# Nanobody replacements against a Nocardia I36 protein

The target was a Nocardia protein of peptidase inhibitor family I36, possibly a single domain of it. The site comprised several strands, their neighboring loops and the C-terminal end of the sequence.

Target sequence: MLSIGIAAGGAAFSAAPASALSSYDCPGGTFCGWDGRDGAGNMIVQVNANCVLHDIGNGGAGDQLTSYWNRTRKTVGLYDWMGDHWQLLASVADNKRGTLPHAADKKTDAVQVCI

Starting nanobody: QVQLQESGGGLVAAGGSLRLSCAASGNTIKNYFMGWYRQAPGKERELVASIEPLDGTDYADSVKGRFTISRDNAKNTVYLAMASLKPEDTAVYYCAARDVRKPTLNPLSPSGMDYWGQGTQVTVSS

A model of the two together, with the target as the first chain:
Amino acid sequence: MLSIGIAAGGAAFSAAPASALSSYDCPGGTFCGWDGRDGAGNMIVQVNANCVLHDIGNGGAGDQLTSYWNRTRKTVGLYDWMGDHWQLLASVADNKRGTLPHAADKKTDAVQVCI
Amino acid sequence: QVQLQESGGGLVAAGGSLRLSCAASGNTIKNYFMGWYRQAPGKERELVASIEPLDGTDYADSVKGRFTISRDNAKNTVYLAMASLKPEDTAVYYCAARDVRKPTLNPLSPSGMDYWGQGTQVTVSS
């Protein structure tokens, strides 16, 4: 697919966006998340194995996560901000990848390595 | 809500072994991140071993290969098996717990822990 942009959702008109990421293209030692199913679409989060919380909602990537691959060798927690408290949506064990169920799809506001 | 009580500390010769226990009450620890921290005189409290709810473990480089953390959910207890002890392992050892149902900015930091035990002294003589 050519990288020349055409409008399809806001950012899809910009150069470089509709990136040609292949399914589950995730570096070893990282946790990766995509806005499409089965590791497809745009990679919206890529974090290393350091044990920290990543507030992706405040970073502009909230409520987009649909699929993931955890290559950190640590358990990763996916959290939703409910307006007055956090809710744990999923605990993702090392080397697990897949698509979130409908109930958790596009709700993640924070990703924490080491839970 | 959760109370932690360490035991098993004491005086041991260099090269020796000890097993610390951290008994929890007030709630089950199966959904908690559990950590052993230590603090030597004049030093900052540091994480030495941790175990996640899915039993993933991690260790400080200074203790890898010598210390083993484990959990017994039926006894609601976390253990730290310490072997090949060195004088530099001398410290007060603390058990700590964090509820993983909420996120924590720095999940391994002492400030990220929800509950602490009172500590048990380990002294390794040369």

All structures and outcomes here came from computational prediction, and real binding may differ. Residues were numbered sequentially along each chain, without an antibody numbering scheme. Replacements were always in the nanobody, and each round was compared with the working design, the best so far.

## Round 1: Leu108 to Phe

Leu108 in CDR3 rested against target Cys51. Replacing it with Phe was predicted to diminish binding sharply and was dropped. No reliable complex emerged, perhaps because a rigid ring fitted this spot less well than leucine.

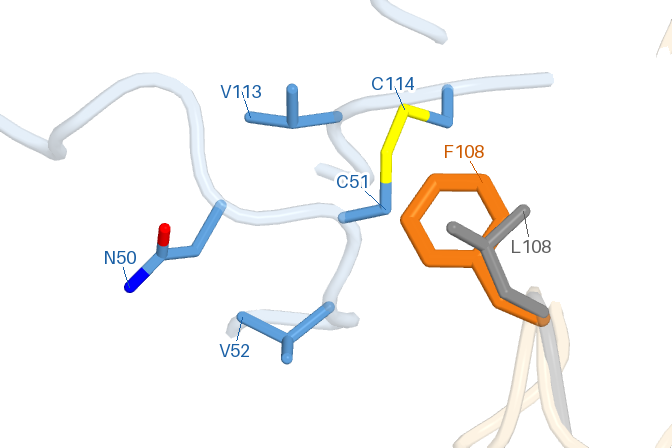
Leu108 to Phe near target Cys51 and Cys114, with designs superimposed, the old side chain gray, the new orange and target residues blue. Only one of the repeated predictions is pictured each time, with dashes for its possible hydrogen bonds; the text counts only contacts that most of the models share.

## Round 2: Leu54 to Tyr, Leu108 to Tyr

Leu54 in CDR2 grazed target Ser91, while Leu108 lay on target Cys51. The double tyrosine variant ranked far lower and was set aside. Its placement was uncertain; a ring at 108 may again have been responsible, though Tyr54 could have contributed.

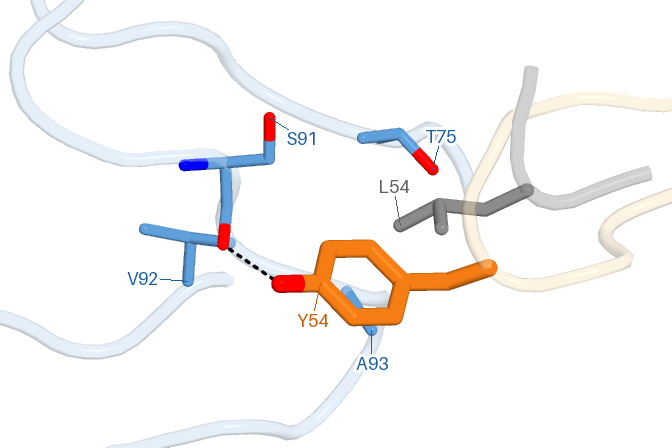
Leu54 to Tyr near target Thr75, Ser91, Val92 and Ala93.

## Round 3: Thr104 to Leu, Pro107 to Leu

In CDR3, Thr104 made a backbone hydrogen bond to target Gln112, and Pro107 sat against target Cys51, Val52 and Gln112. The pair was predicted to be strongly deleterious and was discarded. No dependable arrangement was found, possibly because leucine crowded a closely fitted loop.

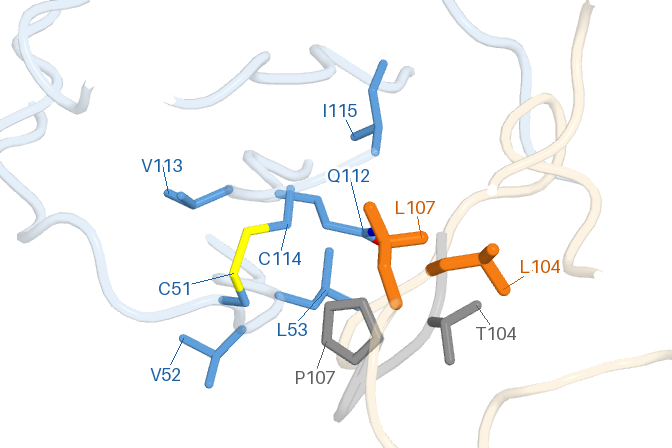
Thr104 to Leu and Pro107 to Leu near target Cys51, Val52 and Gln112, with designs superimposed.

## Round 4: Asp58 to Trp, Pro107 to Tyr

Asp58 in CDR2 lightly brushed target Lys74, and Pro107 occupied its niche by target Cys51. This variant ranked much lower, with no credible docking, and was not kept. Bulk at 107 or loss of a negative charge near the lysine might explain it.

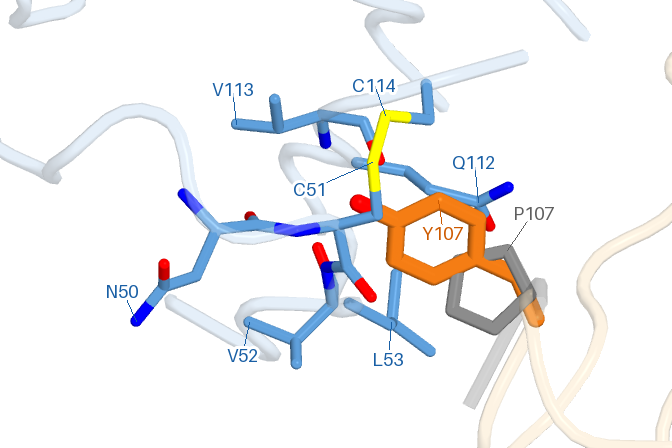
Pro107 to Tyr near target Cys51, Val52 and Gln112, with designs superimposed.

## Round 5: Pro103 to Leu, Leu108 to Trp

Pro103 in CDR3 nestled against target Leu53, Tyr79 and Trp86, and Leu108 against target Cys51. The replacements were predicted to diminish binding greatly, so the starting design stayed. The complex was poorly defined. Proline stacks well on aromatic rings, but its loss could not be separated from the added bulk at 108.

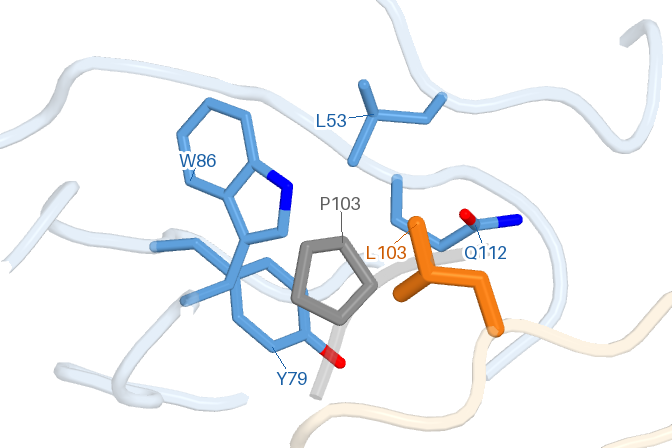
Pro103 to Leu near target Leu53, Tyr79, Trp86 and Gln112.

## Round 6: Arg101 to Lys, Thr104 to Val

Arg101 in CDR3 skimmed target Tyr79, Trp86, Gln87 and Leu88, and the Thr104 backbone bonded to target Gln112. Together the replacements were predicted to boost binding, and both entered the working design.

Lys101 and Val104 kept those contacts, and nanobody Pro107 additionally reached target Cys114. Valine preserves threonine's branched shape without its hydroxyl, which may have suited the loop, though neither replacement was tested alone here.

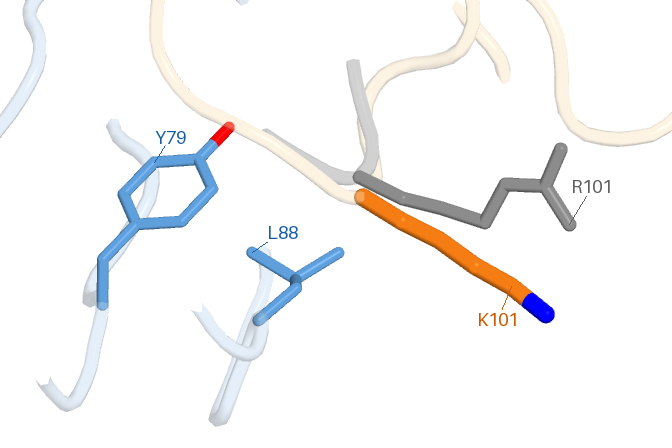
Arg101 to Lys near target Tyr79 and Leu88.

## Round 7: Val100 to Ile, Pro107 to Ala

The backbone of Val100 in CDR3 hydrogen-bonded to target Tyr79, while Pro107 touched target Cys51, Val52, Gln112 and Cys114. The variant ranked higher and was carried forward.

Ile100 kept its bond and packed against target Leu88 and Ile115. Ala107 retained both cysteine contacts and formed a main-chain hydrogen bond with Cys51, plausibly because alanine has the amide hydrogen that proline lacks. Nanobody Phe33 also gained contact with target Cys114, and nanobody Glu52 with target Lys74 and Ile115. Either replacement could have driven the improvement.

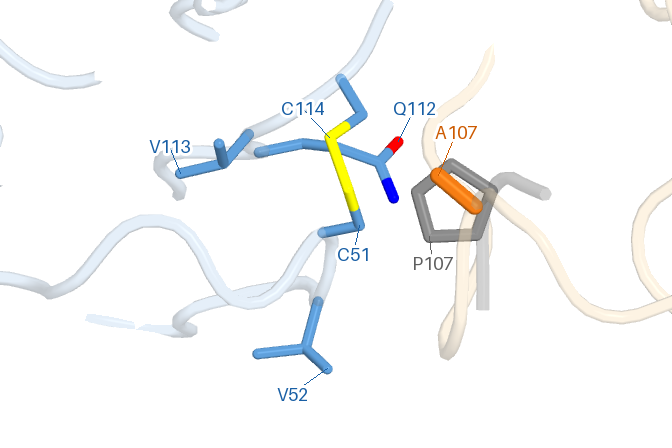
Pro107 to Ala near target Cys51, Val52, Gln112 and Cys114.

## Round 8: Glu52 to Ser

Glu52 in CDR2 touched target Lys74, Thr75 and Ile115, with hydrogen bonds to Thr75 that included its backbone. Serine was predicted to be neutral, and Glu52 stayed. Ser52 kept a bond to Thr75, and nanobody Leu54 settled against target Ser91, suggesting that glutamate's charge and reach were dispensable.

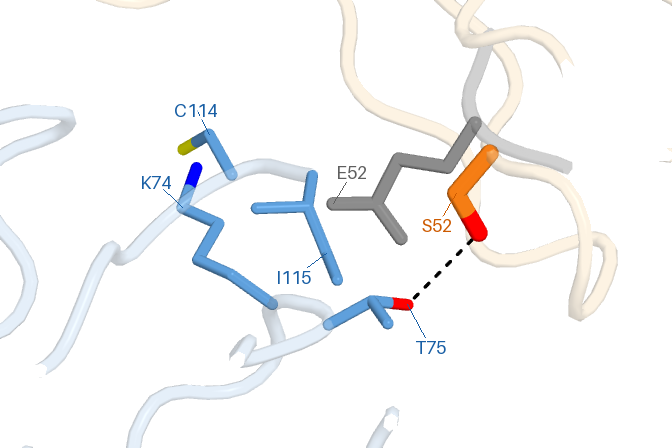
Glu52 to Ser near target Lys74, Thr75 and Ile115.

## Round 9: Glu52 to His, Lys102 to Tyr, Val104 to Leu, Asn106 to Met

Glu52 bonded to target Thr75 and Val104 to target Gln112. In CDR3, Lys102 and Asn106 only grazed target Tyr79 and Cys51, respectively. The set was predicted to be highly deleterious and was dropped. With no trustworthy complex, the cause was unclear, although Leu104 had also featured in round 3.

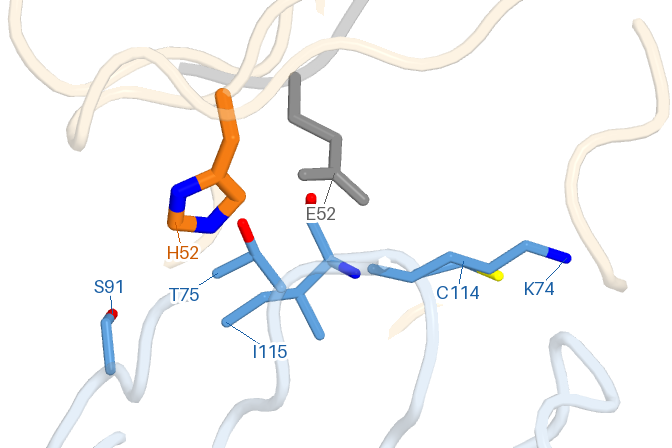
Glu52 to His near target Lys74, Thr75 and Ile115.

## Round 10: Glu52 to Phe, Lys102 to Ile

Glu52 held target Thr75, and Lys102 lay at the edge of target Tyr79. This pair ranked lower and was not adopted. The nanobody docked differently, with Phe52 on target Leu88, Leu89, Ala90 and Ser91, and Ile102 brushing target Trp86. Losing the polar link to Thr75 may have encouraged the shift.

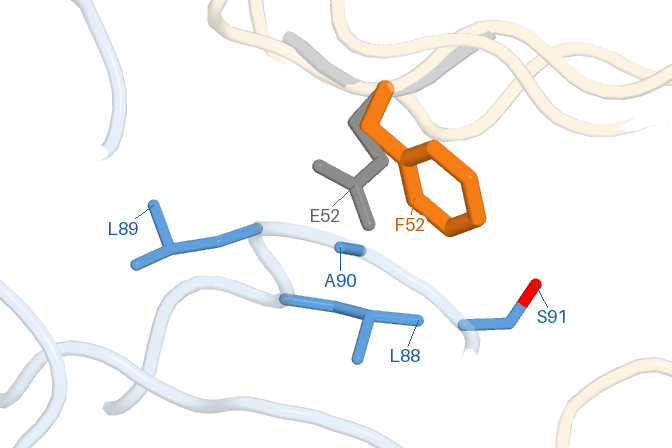
Glu52 to Phe near target Leu88, Leu89, Ala90 and Ser91, with designs superimposed.

## Round 11: Glu52 to Thr, Asn106 to Ala

Glu52 was hydrogen-bonded to target Thr75, whereas Asn106 scarcely met target Cys51. Predicted to diminish binding severely, the pair was discarded. No convincing binding mode remained. Since serine had been tolerated at 52, threonine's branching or a loop-shaping role for Asn106 might have mattered.

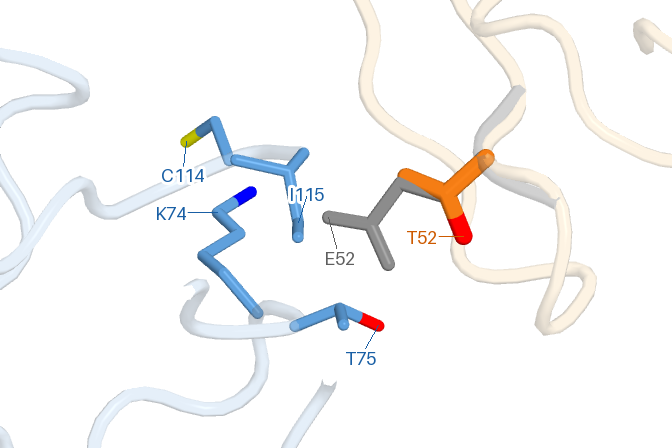
Glu52 to Thr near target Lys74, Thr75 and Ile115, with designs superimposed.

## Round 12: Leu54 to Lys, Lys102 to Phe

Leu54 now rested on target Ala93, with Lys102 still skimming target Tyr79. The replacements were predicted to be deleterious and were left out. Lys54 lay against target Thr75 instead, and Phe102 only brushed target Tyr79 and Gln112. A nonpolar contact had apparently been surrendered for little return.

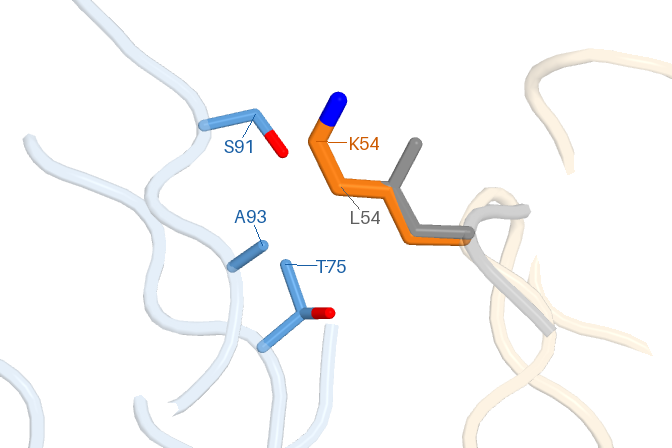
Leu54 to Lys near target Thr75, Ser91 and Ala93.

## Round 13: Arg98 to Val, Pro103 to Phe, Val104 to Thr, Leu108 to Tyr

Arg98 in CDR3 hydrogen-bonded to the backbone of target Cys114. Pro103 met target Leu53, Tyr79 and Trp86, Val104 bonded to target Gln112, and Leu108 touched target Cys51. The variant ranked far lower and was dropped. It could not be placed reliably; the ring at 108 might have sufficed, but valine also could not supply arginine's side-chain hydrogen bonding.

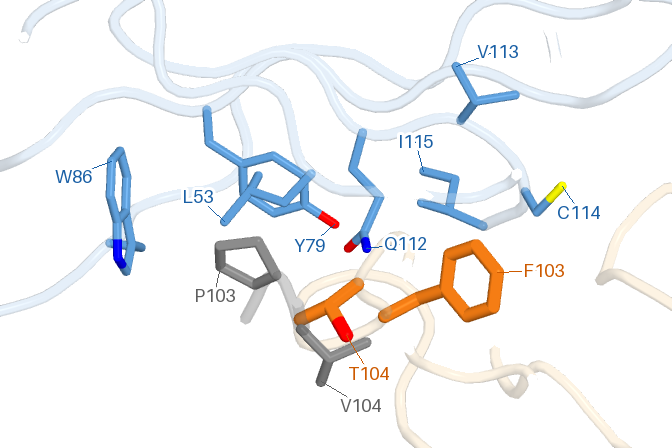
Pro103 to Phe and Val104 to Thr near target Leu53, Tyr79, Trp86 and Gln112, with designs superimposed.

## Round 14: Pro53 to Val

Pro53 in CDR2 made only marginal contact with target Ile115. Valine was predicted to be beneficial and joined the working design.

Val53 packed against Ile115 and formed a main-chain hydrogen bond with it. As at 107, removing proline freed an amide, a likely source of the gain. Nanobody Leu54 also reached target Ser91, and nanobody Pro103 reached target Gln112.

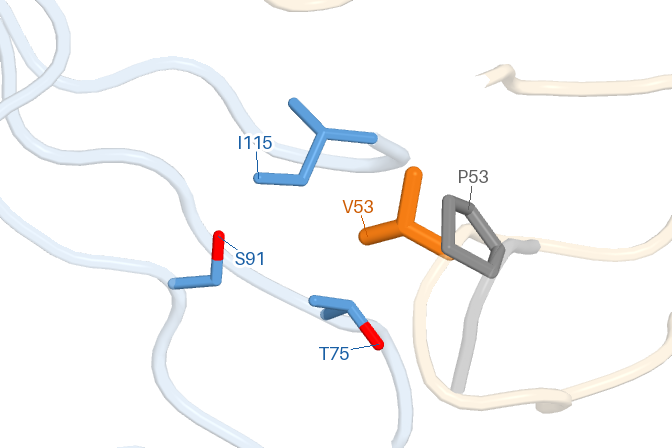
Pro53 to Val near target Thr75, Ser91 and Ile115.

## Round 15: Lys101 to Arg

Lys101 loosely bordered target Tyr79, Trp86, Gln87 and Leu88. Restoring arginine ranked about the same, so lysine remained. Arg101 made the same faint contacts, while nanobody Ile100 lost its packing on target Leu88. This hinted that Val104 had mattered more in round 6.

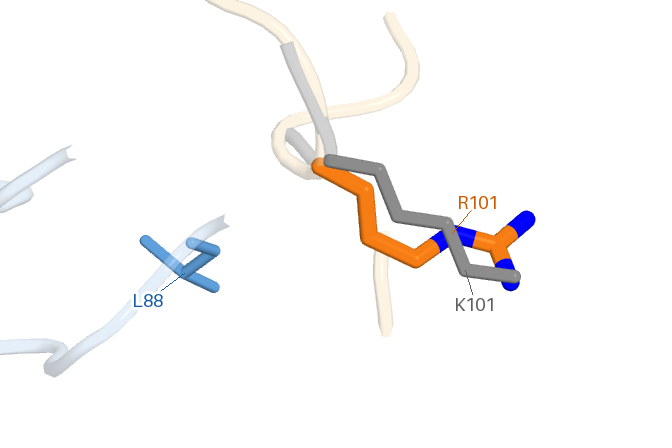
Lys101 to Arg near target Leu88.

## Round 16: Phe33 to Ile, Glu52 to Ser, Lys101 to Arg, Gly112 to Ala

Phe33 in CDR1 lay against target Cys114 and Ile115, Glu52 bonded to target Thr75, and Lys101 remained peripheral. Nanobody Gly112 in CDR3 had no stable target contact. The combination was predicted to boost binding and was kept.

Ile33 retained both contacts, Ser52 bonded to and packed on Thr75, Arg101 grazed target Tyr79 and Trp86, and Ala112 still lacked a steady partner. Nanobody Leu54 gained target Val92 and Leu108 gained target Cys114, while Ile100 lost target Leu88 and Pro103 lost target Gln112. Ser52 and Arg101 had each been neutral earlier, pointing tentatively to Ile33, Ala112 or a joint effect.

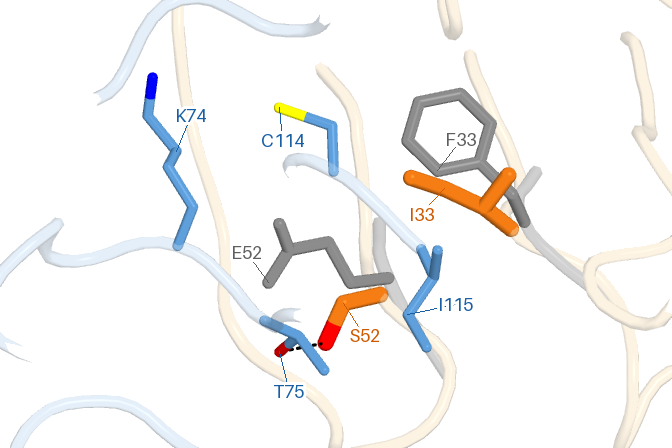
Phe33 to Ile and Glu52 to Ser near target Lys74, Thr75, Cys114 and Ile115.

## The resulting design

The round 16 design was the overall best, ranking far higher than the start with a confidently predicted interface. It differed from the start by Ile33, Ser52, Val53, Ile100, Val104, Ala107 and Ala112.

Final nanobody: QVQLQESGGGLVAAGGSLRLSCAASGNTIKNYIMGWYRQAPGKERELVASISVLDGTDYADSVKGRFTISRDNAKNTVYLAMASLKPEDTAVYYCAARDIRKPVLNALSPSAMDYWGQGTQVTVSS

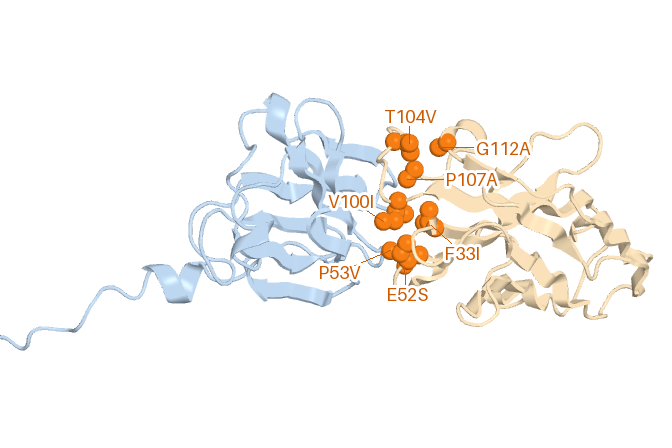
The final complex, with the target pale blue, the nanobody pale orange and side chains differing from the start as orange spheres.

## What the target wanted

The predictions favored backbone hydrogen bonds supported by compact nonpolar side chains. Nanobody Val53, Ile100, Val104, Leu105 and Ala107 bonded through their main chains to target Ile115, Tyr79, Gln112, Leu53 and Cys51, respectively. Aliphatic residues at nanobody 33, 53 and 100 gathered around target Ile115, Leu54 covered target Ser91 to Ala93, and Leu108 covered target Cys51 and Cys114. Nanobody Pro103 was best retained against target Tyr79 and Trp86.

The favored polar contacts were nanobody Ser52 or Glu52 with target Thr75, an Asp58 salt bridge with target Lys74, and Arg98 with target Gln112 and Cys114. Nanobody position 101 accepted Lys or Arg.

The predictions argued against an aromatic ring at nanobody 108 and against proline at 53, where a backbone amide was useful. With less certainty, because these were tested only in combinations, they also disfavored anything but a small non-proline residue at 107, leucine at 104, His, Phe or Thr at 52, Tyr or Lys at 54, and hydrophobic replacements at 102 or 106.